# Substitutions in an antibody Fv against a KTSC domain protein

The target was a KTSC domain-containing protein from Erythrobacteraceae, possibly a single domain of it. The site was a patch of helices and adjoining loops with a mix of hydrophobic, polar and charged side chains.

Target sequence: MLRATFSSSAISSASYNPVTGGLHIVFTSGRGYDFCGVPEAVWRGLCSAGSTGTFYNEVIRDHYQC

Starting Fv: VH: QVQLQESGPGLVKPSETLSLTCTVSGGSINSGLYFSGWIRQPPGKGLEWIGSIYYNGSTKYNPSLKSRVTISVDTSKNQFSLKMNSMTAADTAVYYCARREIIFFLGGGRGGLGGYQYWGQGTLVTVSS VL: QSALTQPPSVSGAPGQRVAISCTGSSANIGDSYNFHWYQQLPRTAPKLLIYGNDKRPSGVPDRFSGSQSGTSASLVITGLQPEDEADYFCQSYDSSLRANVFGTGTKVTVL

The predicted pose of the binder on its target:
Amino acid sequence: MLRATFSSSAISSASYNPVTGGLHIVFTSGRGYDFCGVPEAVWRGLCSAGSTGTFYNEVIRDHYQC
Amino acid sequence: QVQLQESGPGLVKPSETLSLTCTVSGGSINSGLYFSGWIRQPPGKGLEWIGSIYYNGSTKYNPSLKSRVTISVDTSKNQFSLKMNSMTAADTAVYYCARREIIFFLGGGRGGLGGYQYWGQGTLVTVSS
Amino acid sequence: QSALTQPPSVSGAPGQRVAISCTGSSANIGDSYNFHWYQQLPRTAPKLLIYGNDKRPSGVPDRFSGSQSGTSASLVITGLQPEDEADYFCQSYDSSLRANVFGTGTKVTVL
């Protein structure tokens, strides 16, 4: 289980299971969401993004529903 | 080298449905690294994003077109397609398929969704009564 | 109305510098902007010129450069050449619209 914290105005933290492709994102509101089938390249993109909020909205949102 | 090619009719009657296909060669569409999209350009005017599709079939659409657009993918044929209902003269445009890549760096570079690096040649679709 | 406004045209003599602005029309969250630029020669598909605000794909000359400040971006062409006469479009993602947005386009004329 890989974990990251962010100094983003939208996303507080995330955790990723590279075996299952499971991703959990905790937003700054305190609310968490689960995503499924997430390639590791997407996890690495999130962790290296210039804007985590933009990366979430462009790449993750609506693409990995369980 | 990845190449994209649009195919479909160049003439559509008003109120009918446009159907276009983009065939990808020199690379696989079945990859979580890429987003495929449709962009159009009315003659003499600017570019308008229509929508995009991911290899798993999930889509995003331009809100102004969403009610009449469907984008789909067929990974077995290495193709993605556009269906646009209720065509009018205002929909006359060159239609492009295009592809963009997720960019990331090991060791702390700046990642994100890249620009549309790969474009088809475009196909003119005329809507004429 | 477009979310990204560009001047309709700019011009310069060969060898000169031109700059093209791309201005967001609404105040979005500052983290939301990642700008790309495309060159479109007459009767051809757009070609990616700059991505991620300031990065050049392989094969794009270093006389093309990009920058970003807040909700605005700029493309600069130095050493202007006749073959640079084209239309130029910026592109970004608008989080409030949840849509990719292209700028209004700028025609560059080489005098």

HC and LC mark the binder's heavy and light chains, and numbering is sequential along each chain rather than by an antibody scheme. All structures and binding effects here were computed, not measured. Each round was built on the current lead, initially the starting Fv.

## Round 1

LC Tyr93→Asn replaced a CDR-L3 tyrosine that lay against target Asn57 and Glu58 and hydrogen-bonded to the Asn57 backbone. The predicted verdict was worse binding. The variant could not be placed reliably, but asparagine probably lacked the reach and surface of the ring.

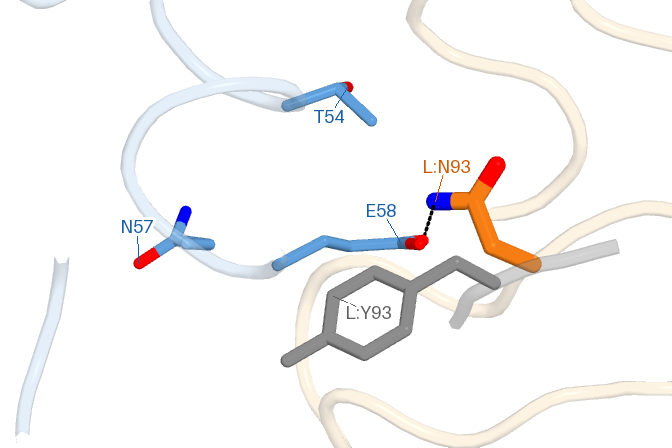
LC Tyr93→Asn, with the old side chain in gray, the new one in orange, and target Thr54, Asn57 and Glu58 in blue. In every panel, a dashed line is a polar contact in that particular model; the discussion ignores those that don't recur across predictions.

## Round 2

HC Asn56→Trp/HC Leu113→Asn changed an asparagine hydrogen-bonded to the target His63 backbone and a CDR-H3 leucine resting on target Glu58 and Val59. Compared with the current lead, the variant lost predicted affinity. No dependable pose emerged, and either added bulk or lost hydrophobic contact could have been responsible.

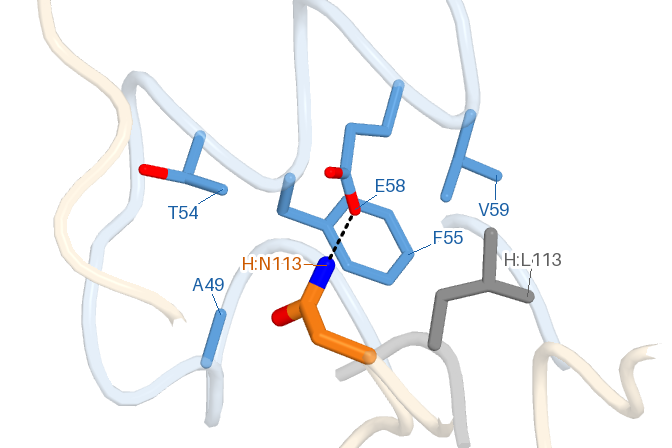
HC Leu113→Asn near target Phe55, Glu58 and Val59.

## Round 3

Next came HC Lys60→Tyr/HC Gly111→Trp. The lysine touched target His63 and hydrogen-bonded to the backbone of target Asn57 and Glu58, while the glycine paired backbone to backbone with target Ser48. This entry was a predicted regression. The geometry was uncertain, though either large ring may have crowded a backbone contact.

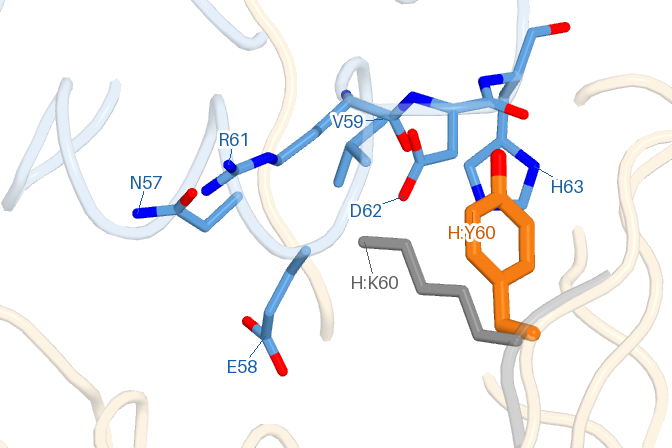
HC Lys60→Tyr, overlaid on the earlier design's pose, near target Asn57, Glu58 and His63.

## Round 4

HC Tyr55→Glu/HC Ser58→Val altered CDR-H2, where the tyrosine grazed target Pro39 and the serine touched and hydrogen-bonded to target His63. The pair was predicted to be a wash and was not kept. HC Glu55 found no steady partner, while HC Val58 still contacted His63, suggesting that the serine's hydrogen bond was dispensable.

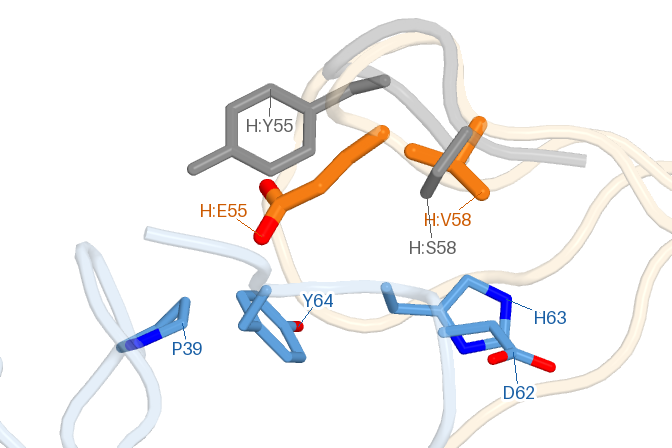
HC Tyr55→Glu/HC Ser58→Val with target Pro39, Asp62, His63 and Tyr64.

## Round 5

HC Leu113→Trp/LC Ser32→Asn replaced the leucine over target Glu58 and Val59 and a CDR-L1 serine that brushed target Thr54. Modelled binding afterwards was about the same, so the current lead stayed.

Tryptophan kept the leucine's contacts and hydrogen-bonded to the Glu58 backbone, so a larger hydrophobe apparently fitted. LC Asn32 gained a backbone hydrogen bond to target Thr54 as LC Asp31 lost its own, perhaps an even trade.

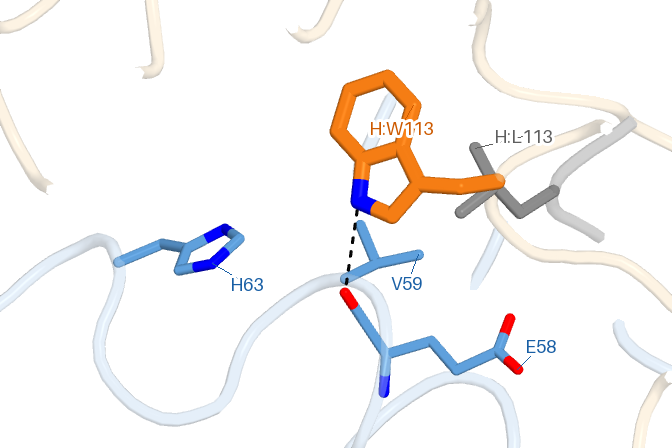
HC Leu113→Trp with target Glu58, Val59 and His63.

## Round 6

HC Phe35→Leu/HC Leu106→Tyr changed a CDR-H1 ring seated against target Val59 and His63, and a CDR-H3 leucine with no steady contact. The computed verdict was that binding worsened. No reliable pose was found; losing the ring was the likelier cause, but this pair could not establish that.

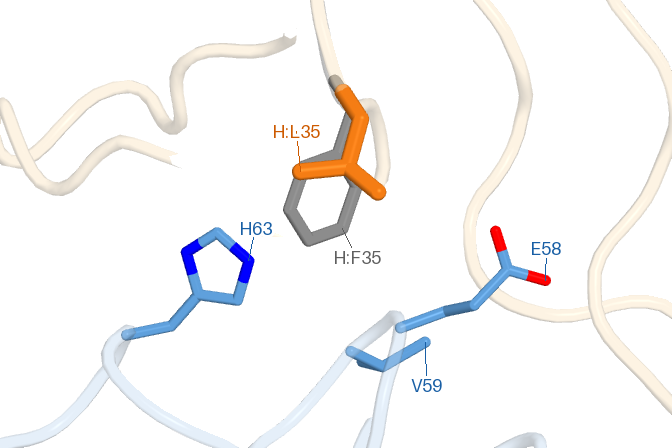
HC Phe35→Leu with target Glu58, Val59 and His63.

## Round 7

HC Lys60→Leu/HC Phe104→Gln removed the lysine bonded to the backbone of target Asn57 and Glu58, and a ring lying over target Ala41 and Gly45. Relative to the current lead, predicted affinity hardly changed, and the pair was dropped.

HC Leu60 made no steady contact, HC Gln104 still met Ala41, and LC Asp31 switched from backbone to side chain in bonding to target Thr54. Neither original side chain seemed essential.

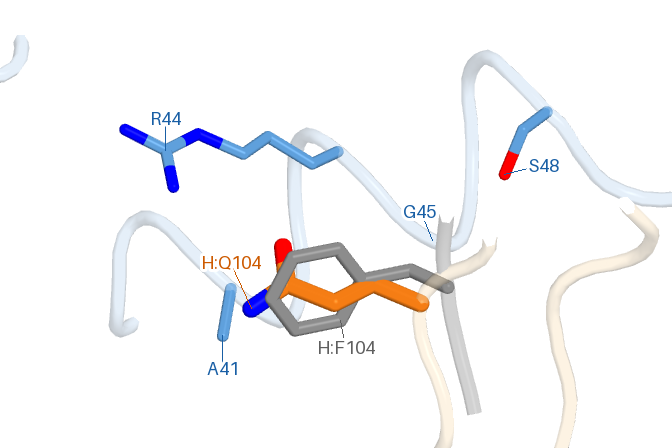
HC Phe104→Gln with target Ala41, Arg44, Gly45 and Ser48.

## Round 8

HC Phe35→Lys put a flexible, charged side chain where the ring had met target Val59 and His63. It went down as a predicted regression. The pose was unresolved, but burying a charge beside valine would plausibly be costly.

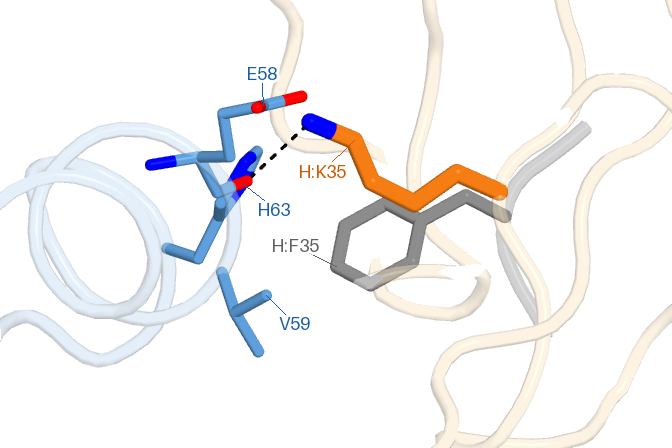
HC Phe35→Lys with target Glu58, Val59 and His63.

## Round 9

HC Gly111→Leu added a branched side chain where CDR-H3 hydrogen-bonded to the target Ser48 backbone. The prediction made it a likely setback. With no trustworthy structure, one can only infer that leucine was too bulky or too nonpolar for such a close backbone approach.

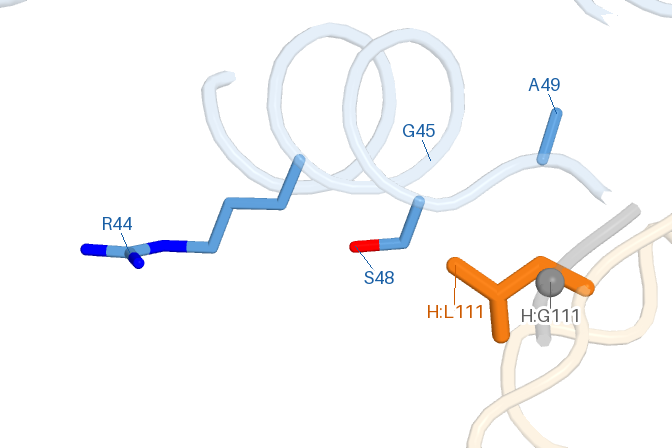
HC Gly111→Leu with target Arg44, Gly45, Ser48 and Ala49.

## Round 10

HC Ser58→Tyr/LC Tyr93→His replaced the serine bonded to target His63 and the tyrosine against target Asn57 and Glu58. Predicted binding afterwards was weaker, with no settled pose. Tyrosine may have crowded His63, or the shorter histidine may have failed to reach the Asn57 backbone.

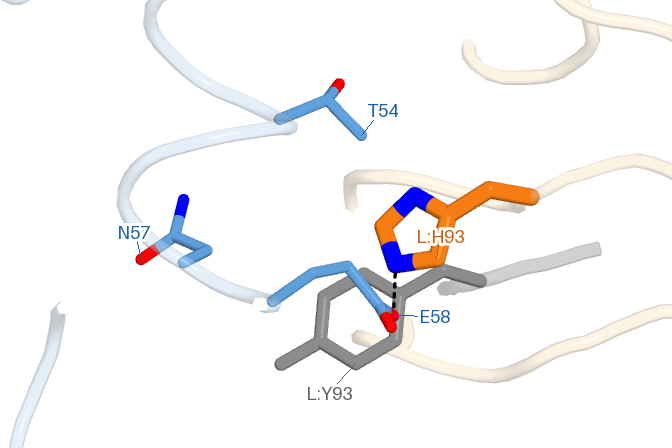
LC Tyr93→His with target Thr54, Asn57 and Glu58.

## Round 11

HC Phe35→Leu, this time alone, removed the ring beside target Val59 and His63. The modelled verdict was worse binding, so this substitution sufficed for a loss without its round 6 partner. No dependable pose was available, but hydrophobicity alone seemed insufficient without phenylalanine's size or flat face.

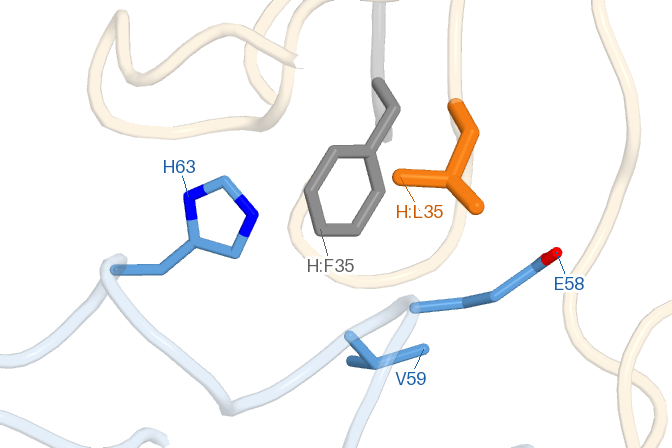
HC Phe35→Leu beside target Glu58, Val59 and His63.

## Round 12

HC Ser58→Tyr/LC Tyr93→Lys again changed the serine at target His63 and the ring over target Asn57 and Glu58. Against the current lead, the variant showed a loss of computed affinity. It could not be positioned with confidence, so nothing showed lysine pairing with the acidic Glu58, and the two substitutions could not be disentangled.

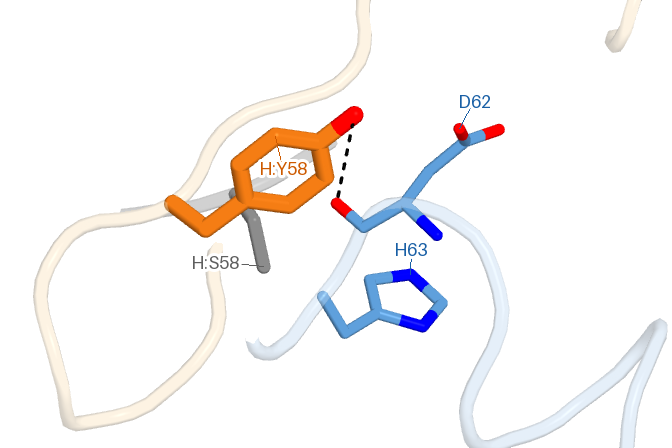
HC Ser58→Tyr with target Asp62 and His63.

## Round 13

HC Phe105→Gly/LC Ser95→Asp changed a CDR-H3 ring with no steady target contact and a CDR-L3 serine that skimmed target Asn57. This entry was a large predicted improvement and became the current lead.

The HC Gly105 backbone hydrogen-bonded to target Ser48 and LC Asp95 to target Asn57, although LC Asp31 lost its backbone bond to target Thr54. Glycine may have let the loop settle closer, and a carboxylate suits an amide donor, but neither substitution was tested alone.

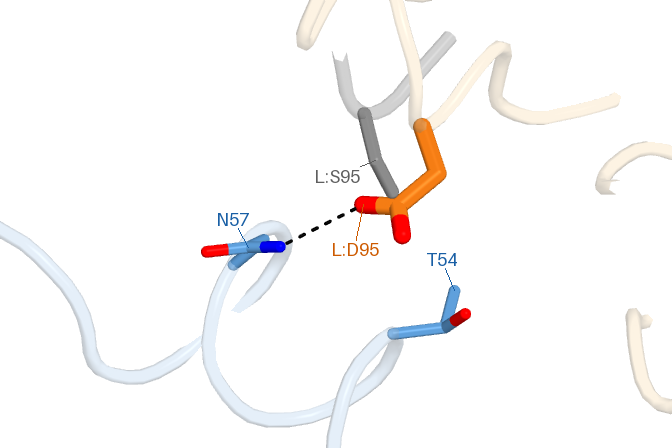
LC Ser95→Asp with target Thr54 and Asn57.

## Round 14

HC Leu106→Gln/HC Leu113→His replaced two leucines, the first without a steady partner and the second against target Glu58 and Val59. The pair was predicted to be a large setback.

HC Gln106 stayed unengaged, while HC His113 kept the leucine's contacts and hydrogen-bonded to Glu58. Elsewhere HC Ile103 and LC Asp95 gained packing, but HC Phe104 left target Ala41 and LC Tyr93 lost its bond to the target Asn57 backbone. The contacts did not explain so large a drop; the cost of burying a polar ring may have contributed.

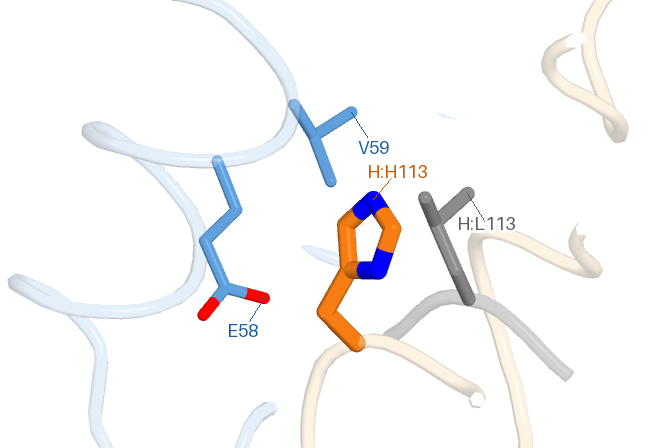
HC Leu113→His with target Glu58 and Val59.

## Round 15

HC Phe104→Pro/HC Leu106→Phe changed the ring that now lay against target Ala41 and Arg44, plus the unengaged leucine. Computed binding afterwards was much weaker.

HC Pro104 only grazed target Ser48, HC Phe106 reached target Arg44, and HC Arg100 gained a salt bridge to target Glu58. LC Tyr93 lost its hydrogen bond to the target backbone. Since glutamine had been tolerated at HC 104, proline's backbone constraint was a plausible cause, though the new phenylalanine could not be excluded.

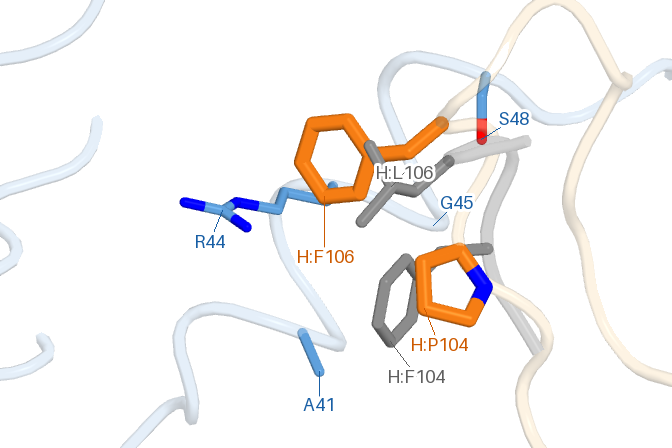
HC Phe104→Pro/HC Leu106→Phe with target Ala41, Arg44, Gly45 and Ser48.

## Round 16

HC Gly111→Ser changed the glycine whose backbone hydrogen-bonded to target Ser48. The predicted verdict was greatly improved binding, and this became the current lead.

Serine kept the backbone pairing, extended it to target Gly50, added a side-chain hydrogen bond to Ser48, and nestled against target Gly45 and Ser48. HC Arg100 gained a salt bridge to target Glu58 and HC Arg110 met target Ala49, while LC Tyr93 lost its bond to the target Asn57 backbone. A small hydroxyl side chain apparently suited a tight, polar spot where leucine had not.

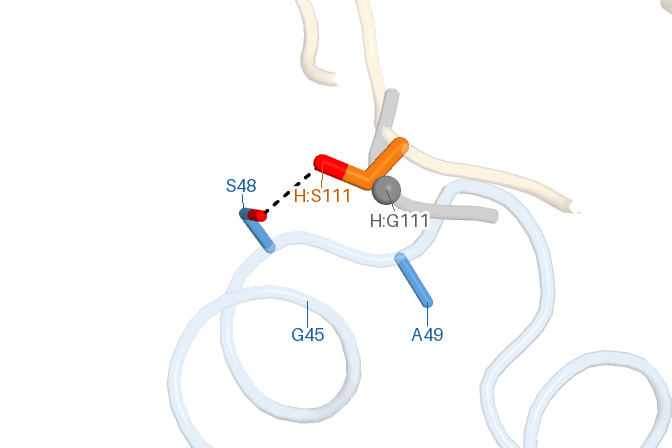
HC Gly111→Ser with target Gly45, Ser48 and Ala49.

## Round 17

HC Gly32→Pro/HC Arg110→Gly replaced a CDR-H1 glycine that just reached target Val42 and the arginine lying along target Ala49 and Gly50. Compared with the current lead, the variant gained predicted affinity and was carried forward.

HC Pro32 rested against target Pro39, while HC Gly110 only skimmed target Ser48 to Gly50. HC Tyr55 gained contact with target Tyr64, and HC Ser58 and HC Lys60 hydrogen-bonded to target His63, though the HC Arg100 salt bridge disappeared. Proline's packing, a more flexible CDR-H3, or both may have helped.

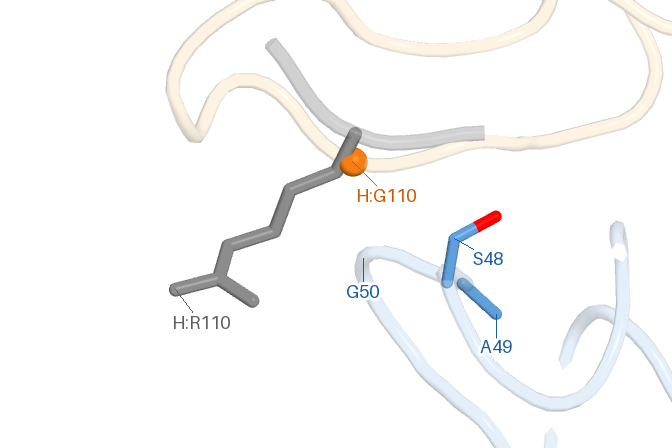
HC Arg110→Gly with target Ser48, Ala49 and Gly50.

## Round 18

LC Ile29→Trp/LC Tyr93→Lys changed an isoleucine in marginal contact with target Asn57 and the ring covering target Asn57 and Glu58. The entry was a large predicted regression and was not kept.

Tryptophan spread across target Ala10, Phe27, Gly53, Asn57 and Arg61, and lysine hydrogen-bonded to Asn57. HC Lys60 traded its bond to target His63 for a salt bridge with target Asp62, and HC Ser111 lost packing against target Ser48. The new contacts may not have repaid the loss of the tyrosine ring, or tryptophan may have displaced the Fv.

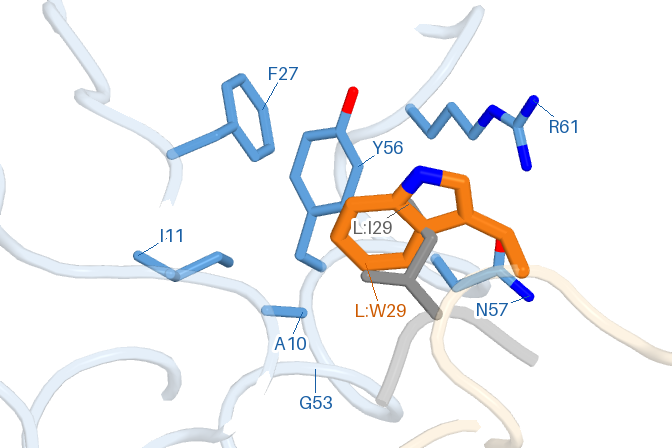
LC Ile29→Trp with target Ala10, Phe27, Gly53, Asn57 and Arg61.

## The best-ranked design

The round 17 variant ranked highest, with far better predicted binding than the start and a confidently modelled interface. It carried HC Gly32→Pro/HC Phe105→Gly/HC Arg110→Gly/HC Gly111→Ser/LC Ser95→Asp.

Final Fv: VH: QVQLQESGPGLVKPSETLSLTCTVSGGSINSPLYFSGWIRQPPGKGLEWIGSIYYNGSTKYNPSLKSRVTISVDTSKNQFSLKMNSMTAADTAVYYCARREIIFGLGGGGSGLGGYQYWGQGTLVTVSS VL: QSALTQPPSVSGAPGQRVAISCTGSSANIGDSYNFHWYQQLPRTAPKLLIYGNDKRPSGVPDRFSGSQSGTSASLVITGLQPEDEADYFCQSYDDSLRANVFGTGTKVTVL

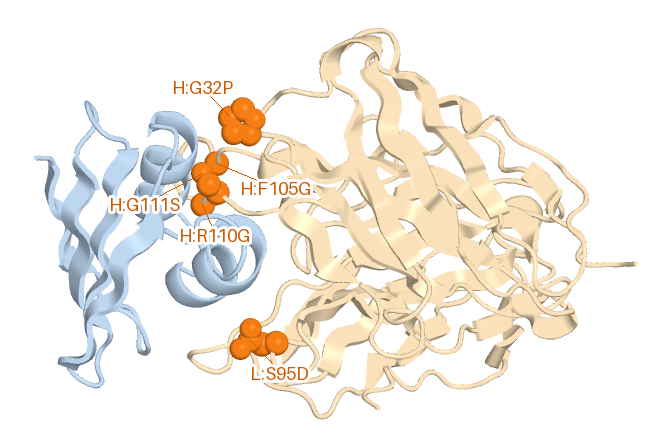
The whole final complex, with the target in pale blue, the binder in pale orange, and side chains that differ from the start as orange spheres.

## What this target wanted from a binder

The predictions favored aromatic rings at two positions: HC Phe35 against target Val59 and His63, and LC Tyr93 over target Asn57 and Glu58. The tyrosine's packing seemed to matter more than its hydrogen bond, which the best design lacked. HC 113 accepted leucine or tryptophan. HC Tyr54 on target His63 and Tyr64, and HC Ile102 on target Phe55 and Val59, also contributed contacts but were never varied.

Near target Ser48, the predictions favored small residues that allowed backbone hydrogen bonding, most clearly serine at HC 111. Glycine at HC 105 with aspartate at LC 95, which ended up salt-bridged to target Arg61, was favored as a pair. So was glycine at HC 110 with proline at HC 32.

The predictions argued against leucine or lysine at HC 35, asparagine at LC 93 and bulk at HC 111. Less certainly, because these came only in pairs, they disfavored histidine or lysine at LC 93, asparagine or histidine at HC 113, tyrosine at HC 58 and proline at HC 104.